Binder notes: an edge strand and a helix on protease HtpX

The target is protease HtpX, shown here as a 68-residue stretch that may be only one domain of the protein. HtpX is a membrane-bound zinc metalloprotease. The binder is an 87-residue minibinder.

Target sequence: MSGAKEADPKQYRELYGIVEGLALASQIPMPKVYVIADPSPNAFATGKSRKASAIAVTTGLLAIMDRH
Starting design: DKYEIAYLKLQNPNLIVVKKITEDGITTYEFDNGITVEFDEDDTYLIQADAEGFLDALLLHAQLQNFVPPSDEEVDAINKKIDEDAQ

Folding the sequences together gives this model.
């Protein structure tokens, strides 16, 4: 099973809000957002060209964000 | 990759590169906060961070998305300037 699935905005509202806020403030296109089923808290950001980009976070990172 | 990293260091003056490795056309930079940035031969980047570095990694991503690499004309001008200074 691949570890990354595109995040449902309804399920991951806080994550999307953070990424959208950054994209708006920085005047960049909204990256695709993924979640990886992994208890290790990690985040990844990639861009192949200036036009294409993606952000991925693990479920472990999301668990830490919920606890503050 | 050298122009991108120089740009990031200018945008983030407290960011210090503690490790640089080039293997198989991939260059990986590790910063003192634990964030890594790697570039392939086409300067496609991959940033990795833990939970403490998450927001910083998003910032670096945004900075790289806004980075404009020098054009061929700008590279030629930079090289000409270097040659003149070497005289």
């Amino acid at each position: 099973m691949s570890g990354a699935k595109e995040a449902d905005p309804k399920q991951y509202r806080e994550l999307y809000g953070i990424v959208e806020g950054l994209a708006l403030a920085s005047q960049i296109p909204m990256p695709k957002v993924y979640v990886i089923a992994d208890p290790s808290p990690n985040a990844f950001a990639t861009g192949k060209s200036r036009k294409a980009s993606a952000i991925a976070v693990t479920t472990g990172l999301l668990a830490i964000m919920d606890r503050h | 990759d050298k122009y991108e990293i120089a740009y990031l260091k200018l945008q983030n003056p407290n960011l210090i590169v503690v490790k640089k490795i080039t293997e198989d056309g991939i260059t990986t930079y590790e910063f003192d906060n634990g964030i890594t940035v790697e570039f392939d031969e086409d300067d496609t980047y991959l940033i990795q961070a833990d939970a403490e570095g998450f927001l910083d990694a998003l910032l670096l991503h945004a900075q790289l998305q806004n980075f404009v690499p020098p054009s061929d004309e700008e590279v030629d001008a930079i090289n000409k300037k270097i040659d003149e200074d070497a005289q």

The site poses a mixed chemical problem. One part is a target strand, N42 to G47, whose backbone can pair with a strand from a binder. Beside it lies a greasy surface built from L15, I18, V19, L22, I55, V57, L61 and I64, which calls for nonpolar side chains. The rim is different again: K48, R50 and K51 bring positive charge, and S26, S49 and S53 offer polar partners. A binder has to satisfy all three at once. The starting design lays its strand 4 (T44 to A49) along the target strand and sets helix 2 (A51 to N66) over the greasy surface and the rim.

No structure or outcome here was measured; both are computed, and each edit is judged by the interface score of a structure prediction model. "The template" means the best design so far, and every mutant is compared with it.

1. The template is the starting design, and the mutant is D50S. D50 sits in the short loop between strand 4 and helix 2, where it makes only light contact with the target's P41, N42 and L61. The edit is predicted to be tolerated, scoring about level with the template, which stays unchanged. S50 keeps the same light contacts, while its neighbor A51 gains a backbone-to-backbone hydrogen bond with P41. The likely reason is that serine is small and polar, so it suits a loop position that leans little on the target.

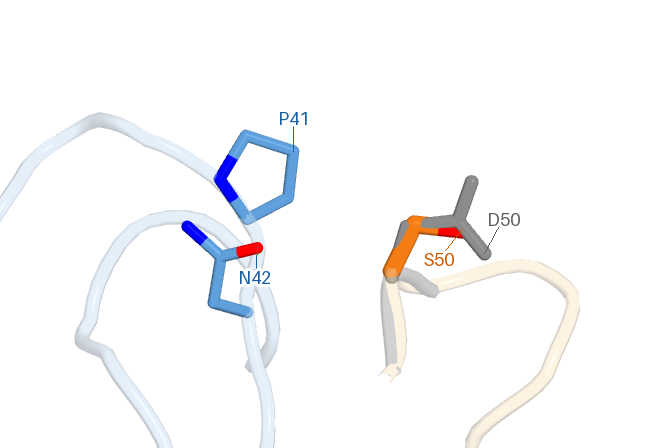
The D50S edit, with the old side chain in gray, the new one in orange and target residues P41 and N42 in blue. Only one of the repeated predictions is pictured each time, with dashes for its possible hydrogen bonds; the discussion ignores those that don't recur across predictions.

2. This mutant joins two strand 4 edits, Y45S + A49N, on the same template. Y45 pairs with target G47 through the backbone, also uses its backbone to hydrogen-bond T46, and rests its ring on T46 and G47. A49 pairs backbone to backbone with target A43. The pair is predicted to be strongly damaging, and the template stays. The model finds no placement it trusts, so there are no new contacts to read. Serine gives up the whole tyrosine ring, which may matter, but this mutant cannot separate the two edits.

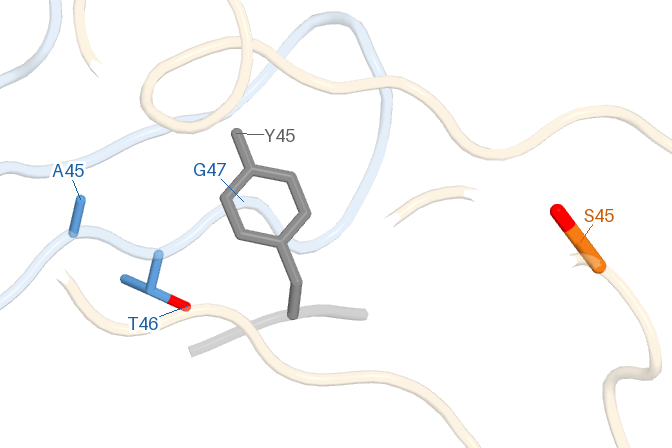
Y45S, laid onto the earlier design's pose, near target residues A45, T46 and G47.

3. The mutant is H61N, again on the starting design. H61 lies on helix 2 and packs against target A45 and I55. By the model, the mutant is more likely to bind than the template, so N61 is carried forward. The new side chain still packs on A45, no longer on I55, and hydrogen-bonds S53. Nearby, binder Q65 gains a hydrogen bond to the backbone of K51 and packing on S53, and L58 reaches V19, while A62 loses its packing on L22. A compact, uncharged amide probably suits this polar rim.

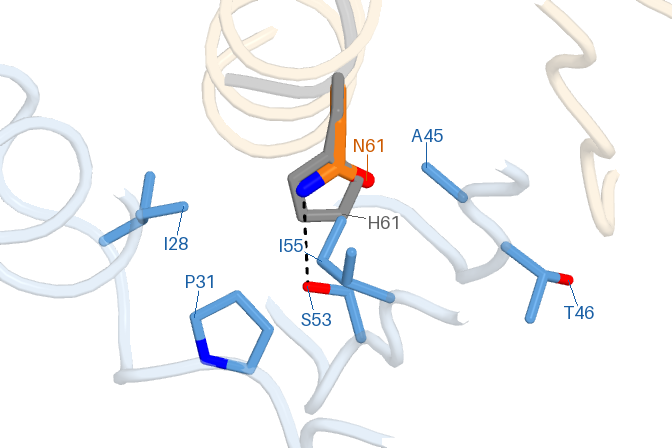
H61N, with target residues I28, P31, A45, T46, S53 and I55.

4. With N61 now in the template, this mutant combines D43G + Q48Y, both in strand 4. D43 only grazes target G47 and K48; Q48 packs on F44. The mutant is inferior by the score, and the template is kept. Yet Y48 still packs on F44 and adds both packing and a hydrogen bond with N42, while G43 grazes the same two residues as before. F54 trades M65 for L15, and A51 pairs with P41. The contacts do not explain the drop, and the two edits cannot be told apart.

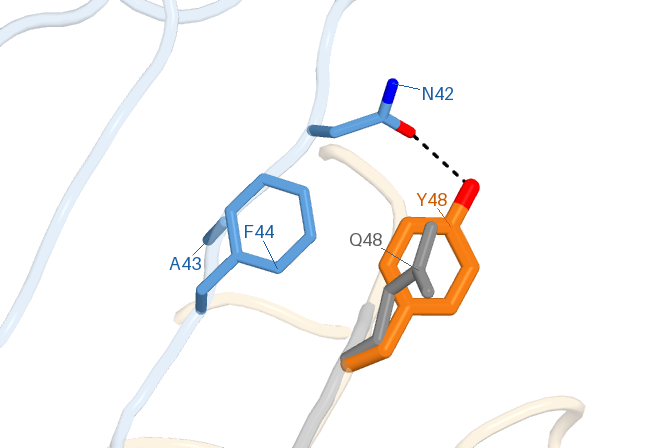
Q48Y, with target residues N42, A43 and F44.

5. The mutant is T44N, at the start of the strand 4 contact, where T44 packs on target K48. Its predicted affinity is essentially that of the template, which does not change. N44 has only light contact with G47 and K48. Elsewhere, binder E4 picks up a hydrogen bond to S49 and F54 packs on L15, but Q65 loses its backbone pairing with R50. Asparagine is also small and polar, which may be why this edge position accepts it.

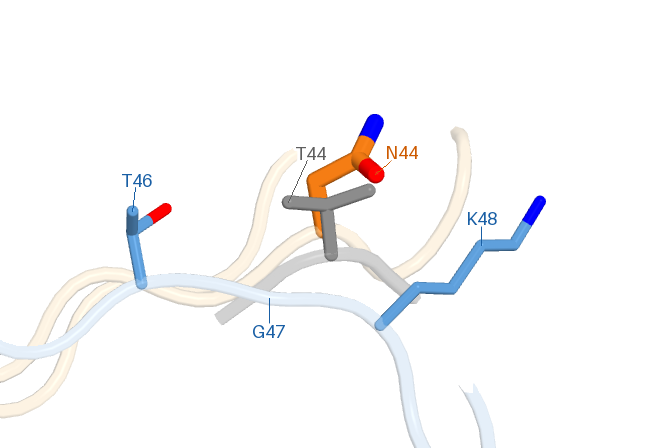
T44N, with target residues T46, G47 and K48.

6. Here the mutant is A49F + A62S. A49 pairs backbone to backbone with target A43 from strand 4, and A62, on helix 2, lightly touches L22, S26 and I28. The mutant is expected to have much reduced affinity, and the template remains. No reliable placement comes out of the model. A bulky phenylalanine may crowd the strand at A49, though the serine edit was made at the same time and its share is unknown.

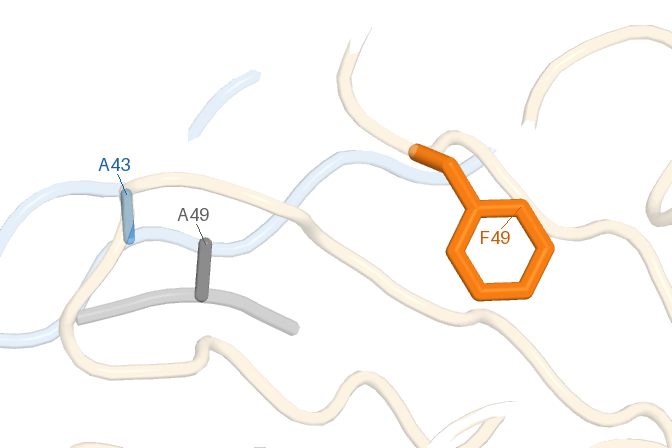
A49F, laid onto the earlier design's pose, with target residue A43.

7. The mutant is Y45H, a single edit in strand 4. In the template, Y45 packs on target T46, G47 and K48, pairs with G47 and makes a backbone hydrogen bond to T46. The mutant is far less likely to bind, by the model, so Y45 stays. The binder shifts, H45 holds no steady contact with the target, and L58 drops away from V19. Histidine has a ring too, but a smaller and more polar one, so aromatic character alone seems insufficient here.

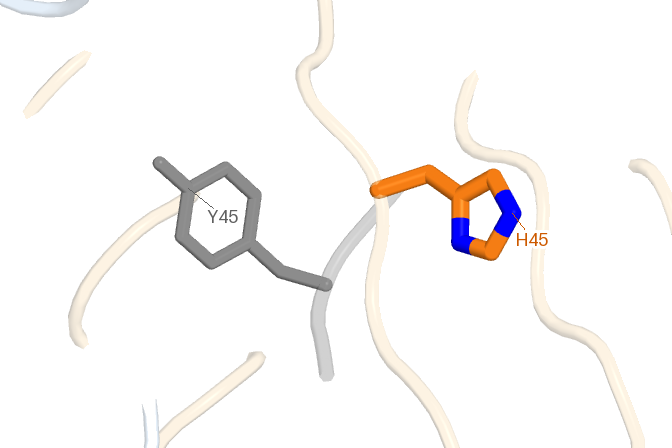
Y45H, with the old binder laid onto the new pose and no target residue close enough to be drawn.

8. The mutant is A62Y, on the face of helix 2 where A62 lightly touches target L22, S26 and I28. It is predicted to bind more weakly than the template, which is retained. This happens even though Y62 packs on L22, A23, S26, I28 and P31 and hydrogen-bonds the backbone of V19. The one recorded loss is F54's packing on L61. That loss alone hardly explains the result; the bulk of tyrosine may carry a cost that the contacts do not show.

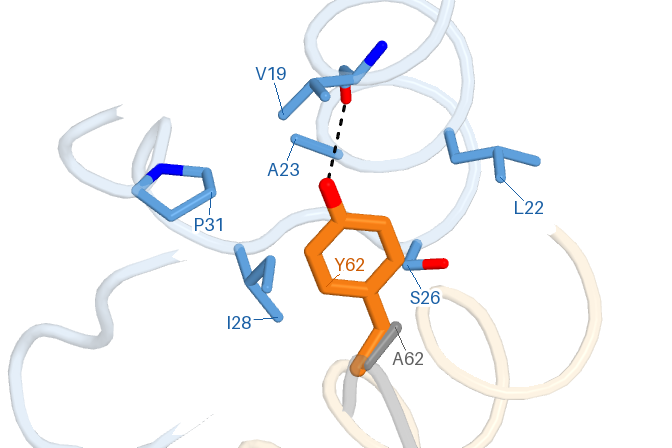
A62Y, with target residues V19, L22, A23, S26, I28 and P31.

9. This mutant is A49L + Q65Y. A49 contributes its backbone pairing with target A43. Q65, late in helix 2, packs on I28 and S53, hydrogen-bonds the backbones of K48 and K51 through its side chain, and pairs with R50 through its own backbone. The combination is strongly inferior by the score, and the template is untouched. The model offers no dependable pose. Tyrosine cannot replace glutamine's amide, which may cost those rim bonds, but A49L could equally be at fault.

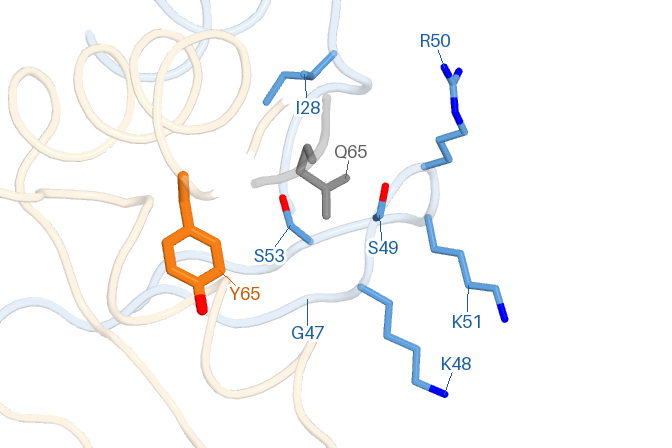
Q65Y, laid onto the earlier design's pose, with target residues I28, G47, K48, S49, R50, K51 and S53.

10. The mutant is A51L + F54Y, two edits near the start of helix 2. A51 packs on target L61 and I64, and F54 packs on A43, V57, L61 and M65. Together they are predicted to be severely damaging, and the template holds. Again the interface cannot be placed with confidence. Leucine adds bulk and tyrosine brings a polar hydroxyl to a greasy surface; either could be the trouble, and this mutant does not say which.

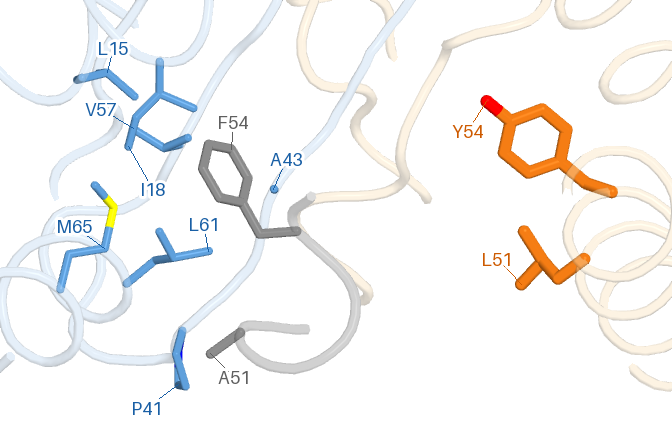
F54Y and A51L, laid onto the earlier design's pose, with target residues L15, I18, P41, A43, V57, L61 and M65.

11. The mutant is D50E, in the loop where D50 makes light contact with target P41, N42 and L61. The model expects a large loss of affinity, and D50 is kept. The pose is no longer credible. Glutamate has the same charge as aspartate but is longer, whereas the shorter serine was accepted here, so length is a more likely culprit than charge.

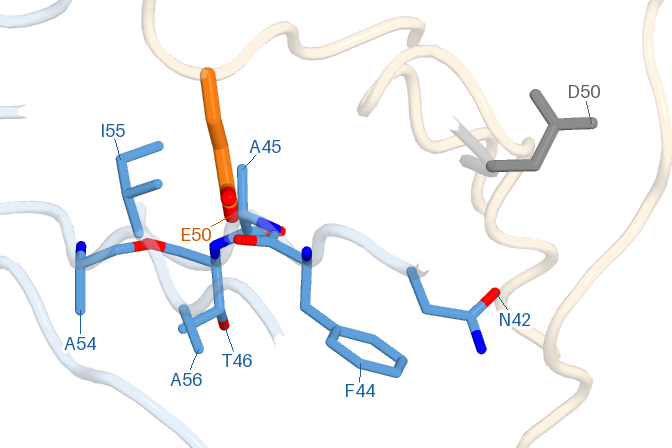
D50E, laid onto the earlier design's pose, with target residues N42, F44, A45, T46, A54, I55 and A56.

12. The mutant is Y45E, returning to the strand 4 tyrosine that packs on target T46, G47 and K48 and bonds T46 and G47 through its backbone. It is predicted to bind far more weakly, and the template stands. The model gives no firm placement. Glutamate's negative charge might be expected to suit nearby K48, yet it does not rescue the design; the loss of the large ring is the simpler explanation.

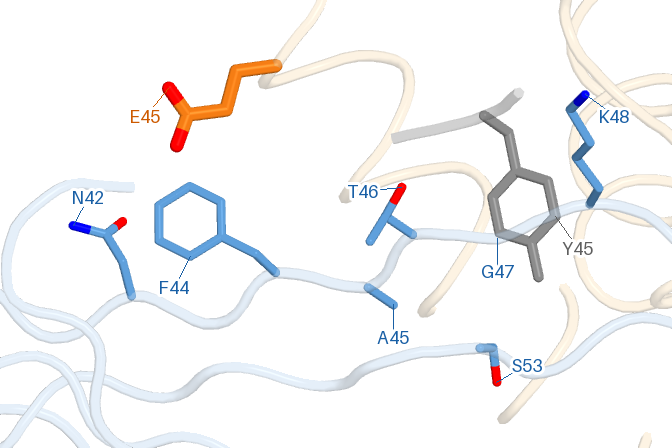
Y45E, laid onto the earlier design's pose, with target residues N42, F44, A45, T46, G47, K48 and S53.

13. The mutant is N61R, on helix 2, where N61 packs on target A45 and hydrogen-bonds S53. By the model it is much less likely to bind, so N61 remains. R61 keeps both of those contacts and adds packing on I28. However, Q65 loses its hydrogen bond to the backbone of K48, its backbone pairing with R50 and its packing on S53. A positive charge near K48, R50 and K51 is probably unwelcome.

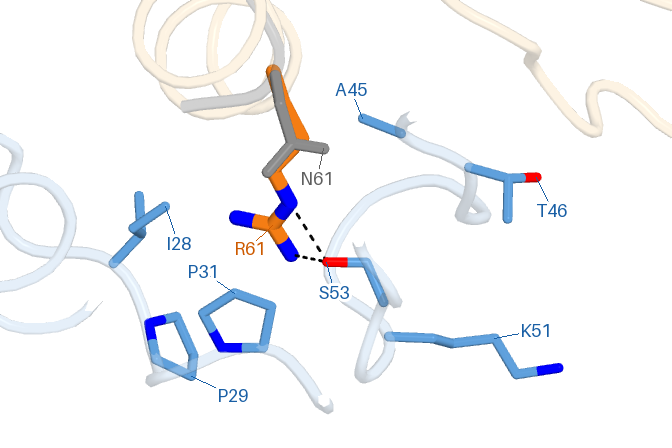
N61R, with target residues I28, P29, P31, A45, T46, K51 and S53.

14. This mutant is I47R + A62K. I47, in the middle of strand 4, packs on target A45 and pairs with its backbone; A62 lightly touches L22, S26 and I28. The two edits together are predicted to be highly damaging, and neither is carried forward. No trustworthy pose remains. Both bring positive charge to a site that already has plenty, a plausible reason, though their effects are not separated.

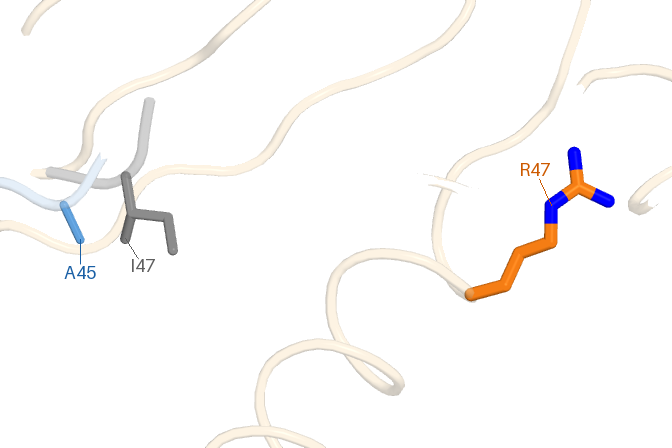
I47R, laid onto the earlier design's pose, with target residue A45.

15. The mutant is F54W, on helix 2, where F54 packs on target A43, V57, L61 and M65. The score barely separates it from the template, which therefore stays as it is. W54 keeps A43, L61 and M65, gives up V57 and reaches L15 and I18. In exchange, A51 loses I64 and L58 loses V19. A larger nonpolar ring appears acceptable on this greasy surface, without a net gain.

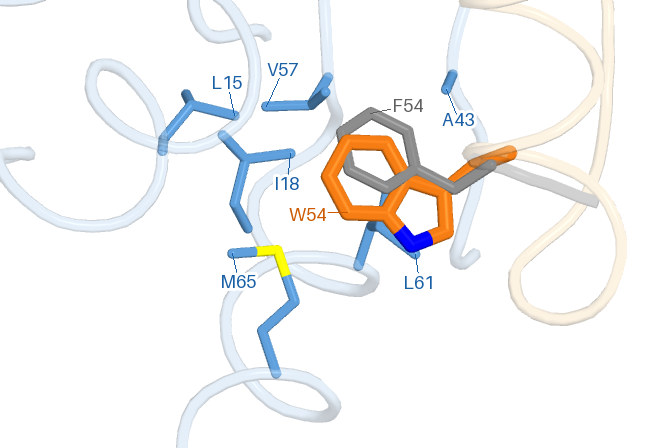
F54W, with target residues L15, I18, A43, V57, L61 and M65.

16. The mutant is L59D + F67M. L59, on helix 2, only brushes target L22, and F67, in the loop just after the helix, makes a backbone hydrogen bond to S49. Together the edits are predicted to be advantageous, and both join the template. D59 still only brushes L22, the backbone bond at M67 now goes to R50, and L58 loses its packing on V19. These small changes do not account for the improvement, nor do they show which edit matters.

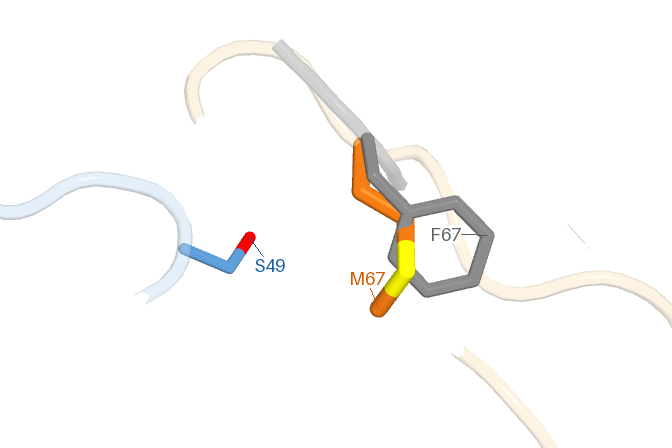
F67M, with target residue S49.

17. On the template that now carries N61, D59 and M67, the mutant is N66F. N66 sits at the end of helix 2 and hydrogen-bonds the backbone of target S26 through its side chain. The mutant is greatly inferior by the score, and N66 stays. The model cannot settle the interface. Phenylalanine is bulky and cannot make the amide's hydrogen bond, which probably explains much of the loss.

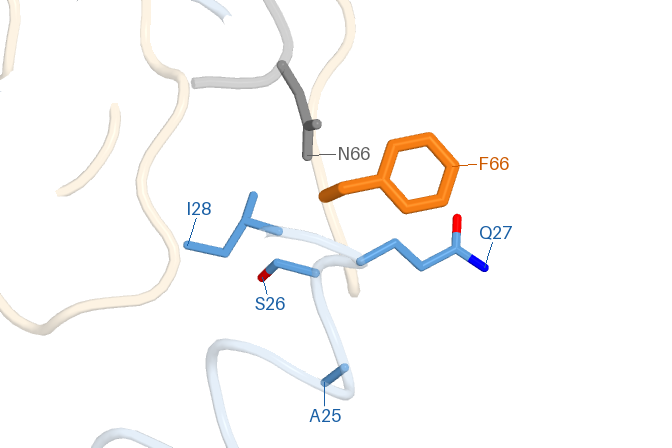
N66F, laid onto the earlier design's pose, with target residues A25, S26, Q27 and I28.

The overall best design is therefore the starting sequence with H61N + L59D + F67M. It is predicted to bind far more tightly than the start, with a confidently modelled interface.

Final design: DKYEIAYLKLQNPNLIVVKKITEDGITTYEFDNGITVEFDEDDTYLIQADAEGFLDALDLNAQLQNMVPPSDEEVDAINKKIDEDAQ

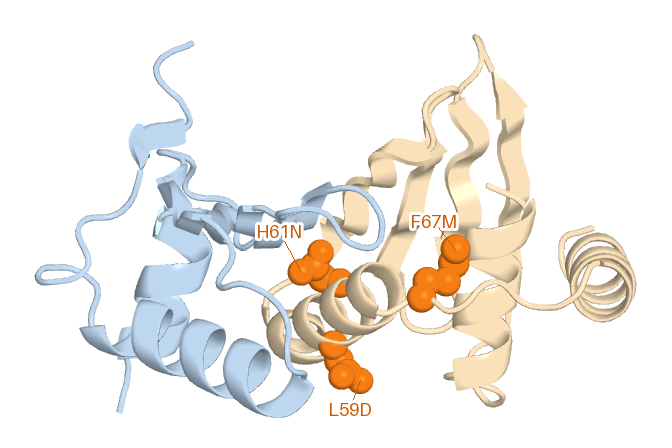
The whole final complex, with the target in pale blue, the binder in pale orange and the side chains that differ from the start as orange spheres.

What this target wants from a binder, as far as the predictions go, is a well-paired strand, a greasy helix face and a polar, uncharged rim. On the strand, Y45 is the clearest requirement: serine (in a pair), histidine and glutamate all fail there, so a large tyrosine ring is favored. I47 and A49 supply backbone pairing. Keeping I47 nonpolar and A49 small is the safer choice, but both were changed only alongside other edits. T44 has more freedom and accepts asparagine.

In the loop, position 50 is predicted to take aspartate or serine but not the longer glutamate. On the helix, position 54 wants a large nonpolar ring, phenylalanine or tryptophan; tyrosine remains in doubt because it came with A51L. A51 and L58 complete the greasy contact. A62 is best left small, since tyrosine there scores worse despite its extra contacts.

At the rim, the predictions favor amides: N61 toward S53, Q65 toward the backbones of K48 and K51, and N66 toward the backbone of S26. Arginine at 61 and phenylalanine at 66 are to be avoided; tyrosine at 65 is suspect but was not tested alone. More broadly, added positive charge near K48, R50 and K51 looks risky, and extra contacts by themselves do not promise a better predicted binder.